A protein surface built from β-strands poses two chemical problems at once. Its exposed backbone needs hydrogen-bond partners in the right register, and its nonpolar side chains need a cover that fits. Our site on the bacterial cell division protein SepF has both, with charged residues around the rim, and the binder is a nanobody. All structures and binding effects here are computed, and none is measured in a laboratory.

The target sequence: MADAGHRVPEVLVIVPTSFEEIPHVVQALREYKSVVLNLAAMSPDYTQRTIDFITGGTHAMDGNCERIGEGIFLFTPNCVRVSNQNQTSSV

The starting nanobody: QVQLQQSGGGLVQAGGSLRLSCAASGRTSDIKIVGWFRQAPGKEREFVGGIDLRDDGTTYADSVRGRFTISRDDAKATVYLQMNSLKPEDTAVYYCATVVDYYDGDESVIELIWGQGTQVTVSS

Computed backbone of the complex, before any changes:
Amino acid sequence: MADAGHRVPEVLVIVPTSFEEIPHVVQALREYKSVVLNLAAMSPDYTQRTIDFITGGTHAMDGNCERIGEGIFLFTPNCVRVSNQNQTSSV
Amino acid sequence: QVQLQQSGGGLVQAGGSLRLSCAASGRTSDIKIVGWFRQAPGKEREFVGGIDLRDDGTTYADSVRGRFTISRDDAKATVYLQMNSLKPEDTAVYYCATVVDYYDGDESVIELIWGQGTQVTVSS
Repeated sequence: MADAGHRVPEVLVIVPTSFEEIPHVVQALREYKSVVLNLAAMSPDYTQRTIDFITGGTHAMDGNCERIGEGIFLFTPNCVRVSNQNQTSSV
Repeated sequence: QVQLQQSGGGLVQAGGSLRLSCAASGRTSDIKIVGWFRQAPGKEREFVGGIDLRDDGTTYADSVRGRFTISRDDAKATVYLQMNSLKPEDTAVYYCATVVDYYDGDESVIELIWGQGTQVTVSS
């Protein structure tokens, strides 16, 4: 592995309008891509089902899920560490 | 590292327009996507729209589609949110954000970077 890395980090932004698009999110995670998933365009009736589905799939792959806003999540494969804070500052 | 500086907010009457700016500094070549978010009082932060700088693809929340437009200026490393036909329910603190990825030694890292926020107030 002489490249700049074994796997080029990649982040997708997905804003689904229907549950039929959700398997594509799981497929992206299987391909070691990270996904910013925004459910704001989905019907509220499907939002919790979608969260449960992808959260379960992500955990099954030992990935990470972080809520970054209402209906907005970052899903990452297990080979990626997530940092969601400002640079460390002294107090 | 990457920092995002916002400007352009303020008070406007319903039906009016504002343009927000999100200027990036630091390793700006690591920025591939920029998203706009907003947080109204007592509510959780929600997605407004985003741009993929690799192909200029844009996405918008349904609540703002047709009224808000995202554009960019590569020379200034700046992304804009043009907000037209503003409504009182658009009142919020607006944030821009990006996700950068890099290697920290032998570890792959994804970092969420947020702008400082700017207030937009739309009076009826």

Numbering runs sequentially along each chain, without an antibody scheme. At the outset, the binder's CDR3 residues 108 to 112 pair with the backbone of target R81 and S83. Framework F37 and F47 cover target I72, while binder E44 and D104 form salt bridges with target R67 and R81, respectively. Each variant is made from the incumbent, the best design so far.

We begin with D106→G/I110→V in CDR3. D106 has no steady contact, while I110 rests on target V80 and pairs with the backbone of R81 and S83. In the prediction, this variant performs like the starting design, which remains the incumbent. V110 keeps the pairing and touches target V11, T76 and V80, and G106 stays free. Valine, β-branched and nonpolar like isoleucine, plausibly does the same job.

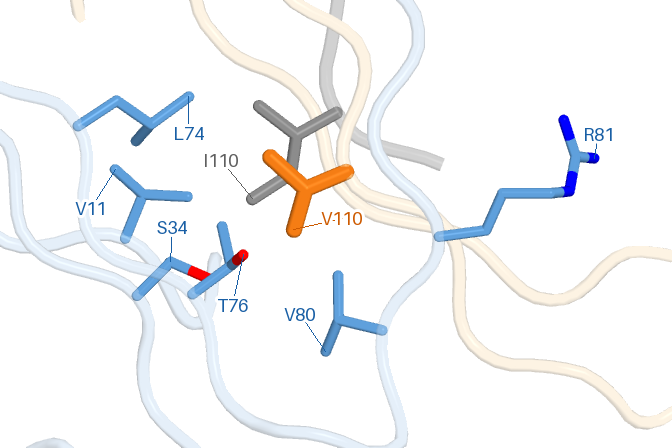
I110→V near target V11, T76 and V80, with the old side chain gray, the new one orange and target residues blue. Here and below, any dashes link polar atoms that lie close in one sampled model; the text goes by what most predictions agree on, which may be fewer bonds.

Next comes D101→S/S108→P/E111→D, also in CDR3. D101 lies against target P9, S108 touches V80 and pairs with the R81 backbone, and E111 grazes S83 and Q85. In a word, the predicted result is better, and all three substitutions are carried forward. S101 adds a hydrogen bond to the P9 backbone, P108 adds packing on P9, and D111 hydrogen-bonds to S83. Shorter polar groups may suit these close partners, and proline may stiffen the loop, but we cannot divide the credit.

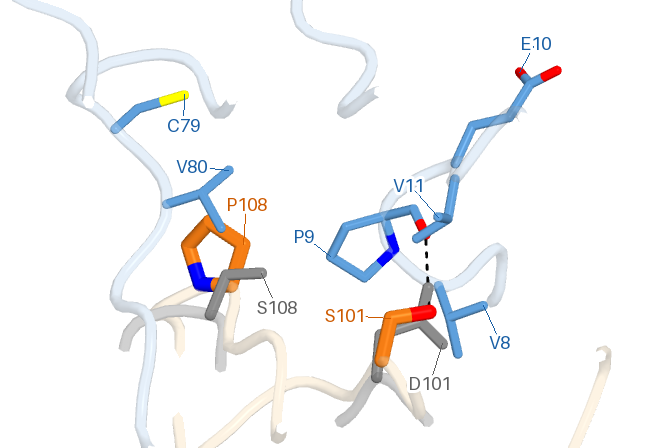
S108→P and D101→S beside target V8, P9 and V80.

Consider Y103→H/I110→F/L112→F. Y103 lies along target R7, V8 and P9. I110 covers V11 and V80, and L112 covers L74 and N84, both from the paired strand. Predicted affinity falls far below the incumbent's, and the model cannot place the binder reliably. Two phenyl rings may crowd the strand away from its partner, though losing the tyrosine could also matter.

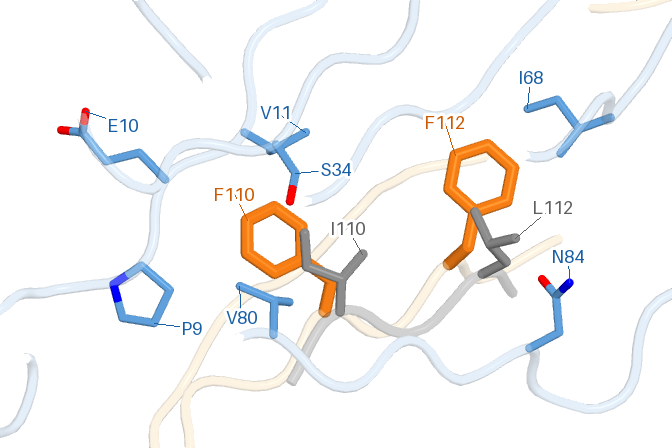
I110→F and L112→F with target V11, I68, V80 and N84.

S101→D/P108→D/I110→T alters the residues that hydrogen-bond to target P9, pack on P9 and V80, and cover V11 and V80, respectively. The variant is predicted to underperform the incumbent by a wide margin. No trustworthy complex emerges. The starting design accommodates D101, so suspicion falls more on the charge at 108 and the hydroxyl at 110, both costly to bury against nonpolar groups.

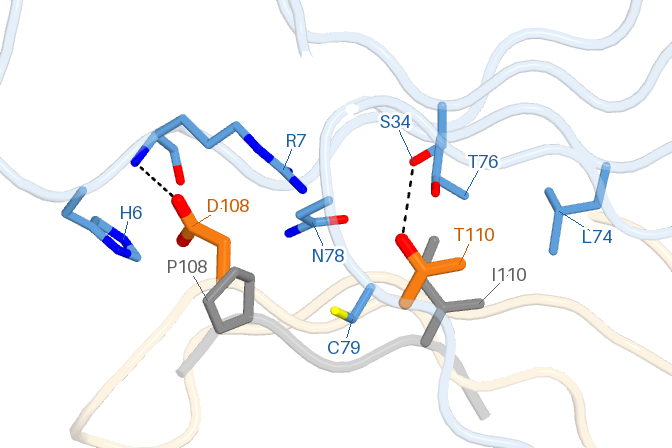
I110→T and P108→D near target R7, L74, T76 and C79.

L112→I changes one residue, which touches target L74 and N84 and pairs with the S83 backbone. The computed verdict is better, and I112 joins the incumbent. It keeps those contacts, reaches I68 and adds backbone pairing with Q85. β-branched residues favor extended conformations, which may explain how an isomer of leucine lengthens the pairing.

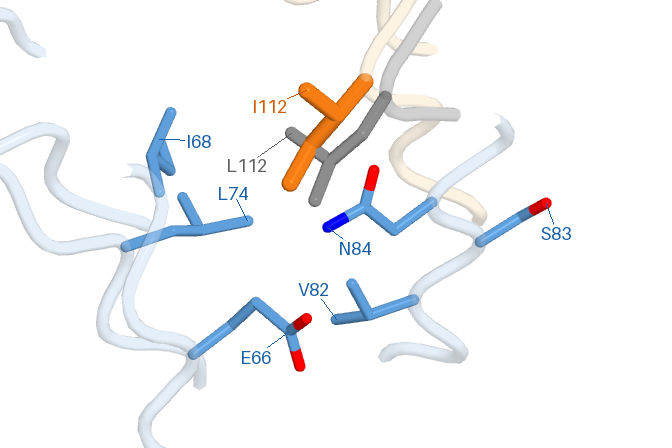
L112→I among target I68, L74, S83 and N84.

Take S101→N/I112→Y. S101 hydrogen-bonds to the target P9 backbone, and I112 sits against I68, L74 and N84. Expected affinity is sharply lowered, and the binding geometry becomes uncertain. This is the second failure involving an aromatic residue at 112, which suggests limited room there, although neither variant isolates it.

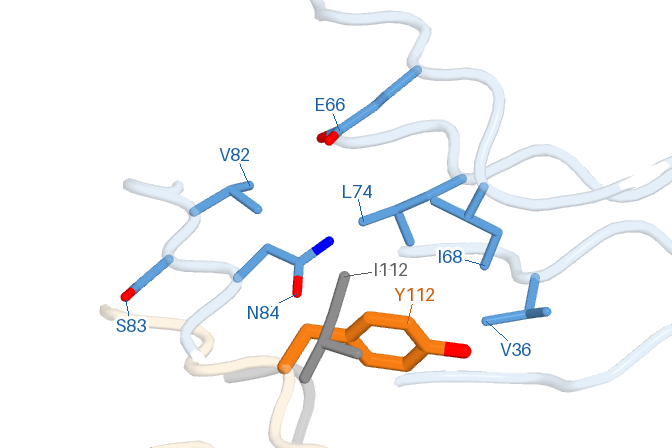
I112→Y with target V36, I68, L74 and N84.

With S101→F/E107→G, we replace the serine that bonds to target P9 and the glutamate that forms a salt bridge with target R81. The modelled binder falls well short of the incumbent. F101 touches P9 without the hydrogen bond, G107 hardly reaches R81, and binder Y103 loses its hold on R7, V8 and P9. The ring may displace Y103, or glycine may loosen the loop as the salt bridge disappears.

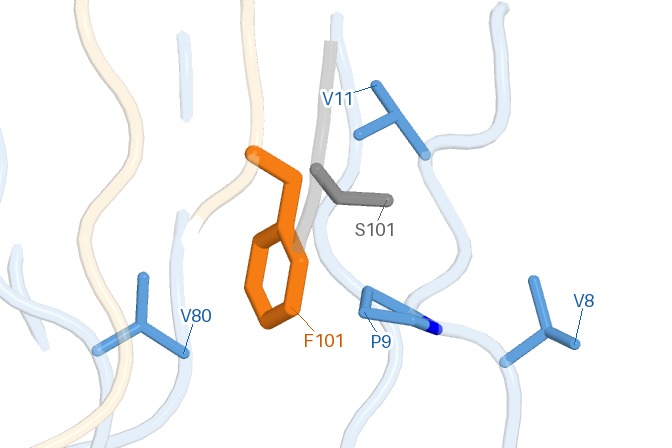
S101→F beside target V8, P9, V11 and V80.

R27→T, in CDR1, replaces an arginine that hydrogen-bonds to target H6. The prediction is neutral, and the incumbent stays. T27 has no lasting contact, so that peripheral bond is probably worth little, as is common where water competes for both partners.

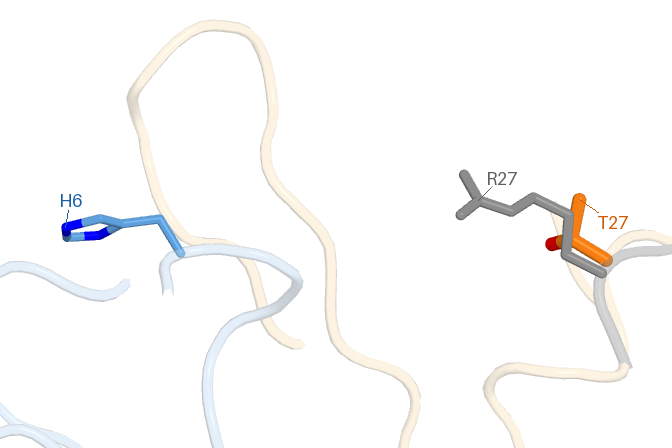
R27→T near target H6.

Now consider I33→L/V99→L. In the incumbent, I33 of CDR1 touches target V13, and V99 of CDR3 touches V36. Predicted affinity is raised, and both leucines are kept. L33 spans V13 and V36, L99 covers V11, and binder R54 regains a hydrogen bond to the V11 backbone, although S101 and I110 give up some packing. The pair probably covers this valine patch more completely.

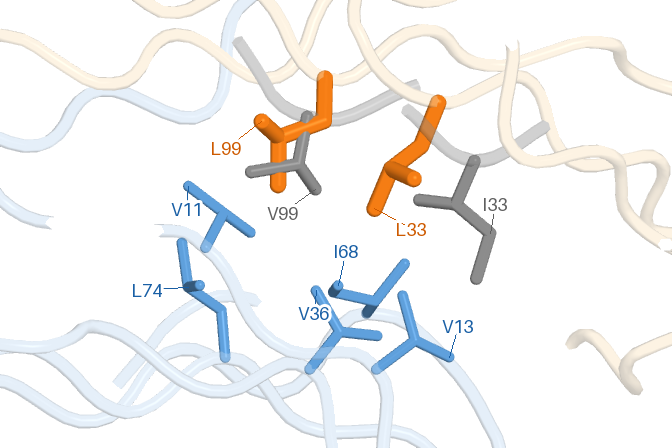
V99→L and I33→L against target V11, V13 and V36.

D56→S changes a CDR2 residue with no steady target contact. The variant is computed to match the incumbent and is not adopted. S56 also stays clear of the target, so removing the charge seems to matter little.

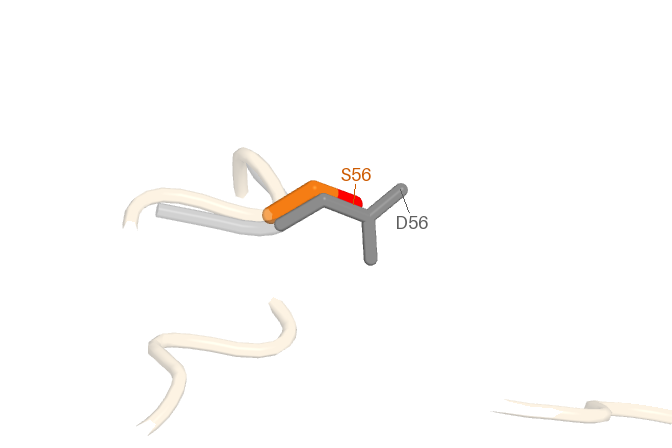
D56→S, with no target residue close enough to draw.

K32→V changes a CDR1 lysine that likewise has no regular partner. The predicted effect is neutral, and the incumbent keeps K32. The valine finds no partner either, and a nonpolar group presumably helps only when it has something to cover.

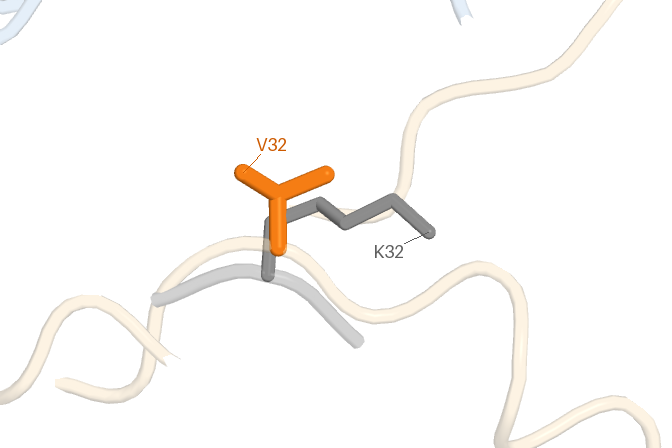
K32→V, with no target residue within drawing range.

Take R54→L/P108→L. R54, in CDR2, hydrogen-bonds to the target V11 backbone, while P108 touches P9, C79 and V80. Modelled affinity is lowered. L54 makes no steady contact, L108 keeps P9, V80 and the backbone pairing but loses C79, and binder Y103 and I110 each lose a contact. The cause is uncertain, since the R54 bond also vanishes in the first two variants without evident harm.

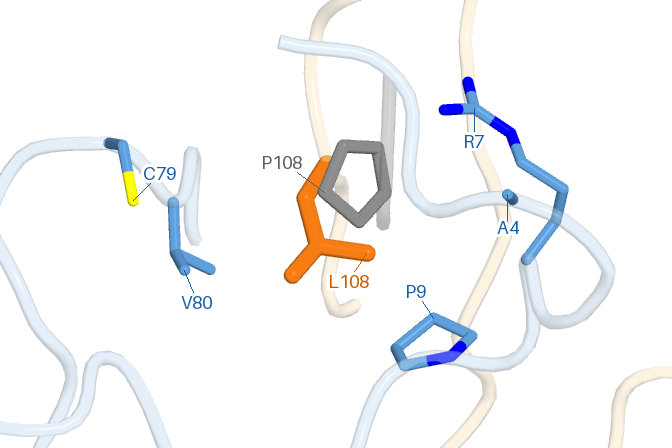
P108→L near target P9, C79 and V80.

I112→S replaces a residue that now packs on target N84 and pairs with the S83 and Q85 backbone. The binder is predicted to underperform the incumbent badly. Serine keeps the pairing but loses the packing, while binder L99 leaves V11 and I110 leaves L74. Backbone hydrogen bonds alone appear insufficient, and an aliphatic side chain here may seat the surrounding nonpolar cluster.

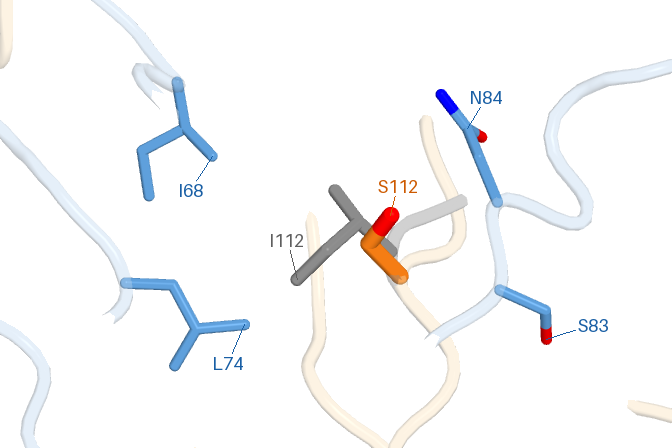
I112→S with target I68, L74, S83 and N84.

In K32→V/L33→I/S101→G, the lysine has no partner, L33 covers target V13 and V36, and S101 by now only brushes V11. The computed outcome is neutral, so the incumbent stands. V32 remains free, I33 touches only V13, and G101 skims V8 and P9. Unless opposing effects cancel, neither the reach of L33 nor the hydroxyl of S101 is essential.

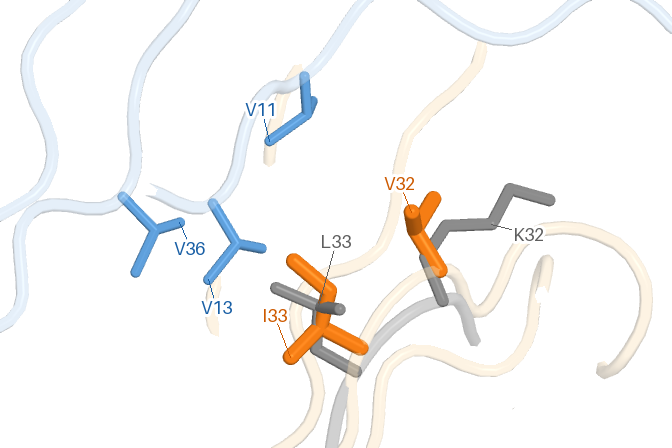
L33→I and K32→V, shown with target V11, V13 and V36.

Consider P108→F, where the proline lies on target P9, C79 and V80. Predicted affinity is neither raised nor lowered, and proline stays. F108 keeps the backbone pairing and spreads over R7, V8, P9 and V80, but C79 is released and binder Y103 loses V8. The ring seems to trade one contact for another. Its acceptance also argues against bulk alone explaining the result with L108.

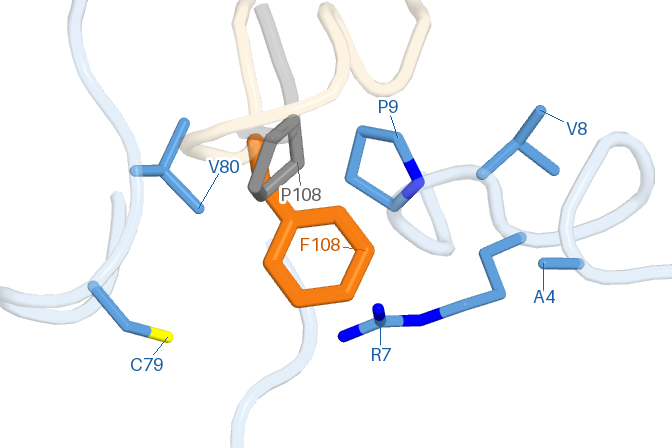
P108→F alongside target R7, V8, P9 and V80.

E107→A removes a side chain that both packs on target R81 and forms a salt bridge with it. In the prediction, the variant performs like the incumbent, which is retained. A107 makes no steady contact, but binder D104 still pairs with R81 and may suffice. The earlier loss with S101→F/E107→G therefore more likely reflects the phenylalanine, or glycine's flexibility, than the missing charge.

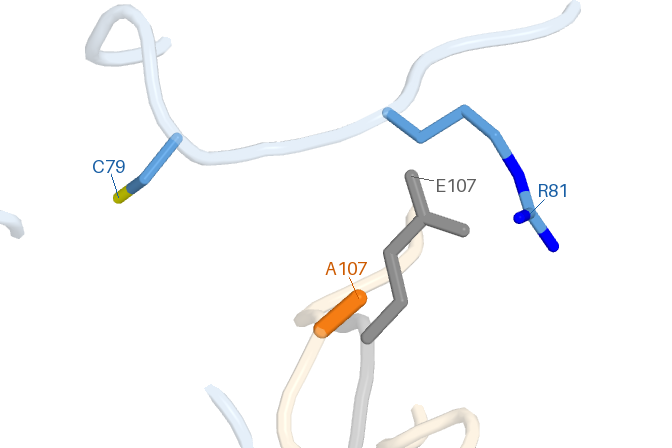
E107→A near target C79 and R81.

The best design overall carries I33→L/V99→L/D101→S/S108→P/E111→D/L112→I. It is predicted to bind far better than the starting nanobody, and its interface is modelled with confidence.

Its sequence: QVQLQQSGGGLVQAGGSLRLSCAASGRTSDIKLVGWFRQAPGKEREFVGGIDLRDDGTTYADSVRGRFTISRDDAKATVYLQMNSLKPEDTAVYYCATLVSYYDGDEPVIDIIWGQGTQVTVSS

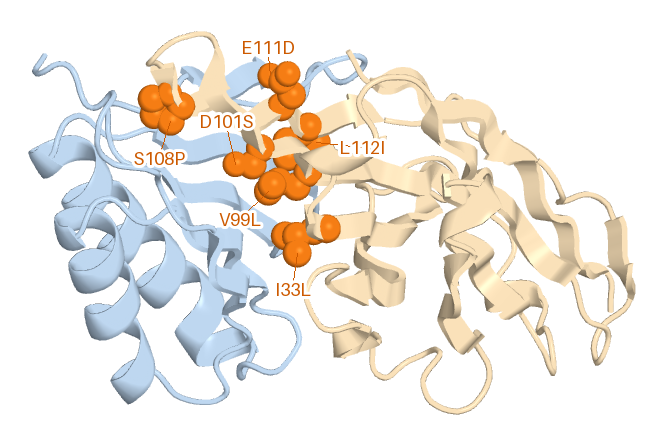
The final complex, with the target pale blue, the binder pale orange and the side chains that differ from the start as orange spheres.

For this target, the predictions favor a CDR3 strand that pairs with the backbone of SepF R81, S83 and Q85 and carries well-fitted aliphatic side chains. Binder position 112 gives the clearest lesson: isoleucine is preferred to leucine, and serine is very costly. Position 110 accepts isoleucine or valine over target V80. Position 108 suits proline or phenylalanine beside target P9, and 101 does well with a small residue. Leucines at 33 and 99 together cover target V11, V13 and V36, though isoleucine also serves at 33.

Framework F37, F47 and W114 complete the nonpolar cover, and E44 and D104 meet the target's arginines, but these positions are untested. The side chains at 27, 32, 56 and 107 appear to contribute little. The predictions discourage aromatic rings at 101, 110 and 112, a charge at 108, a hydroxyl at 110 and the pairing of leucines at 54 and 108, although each of these warnings rests on substitutions made in combination.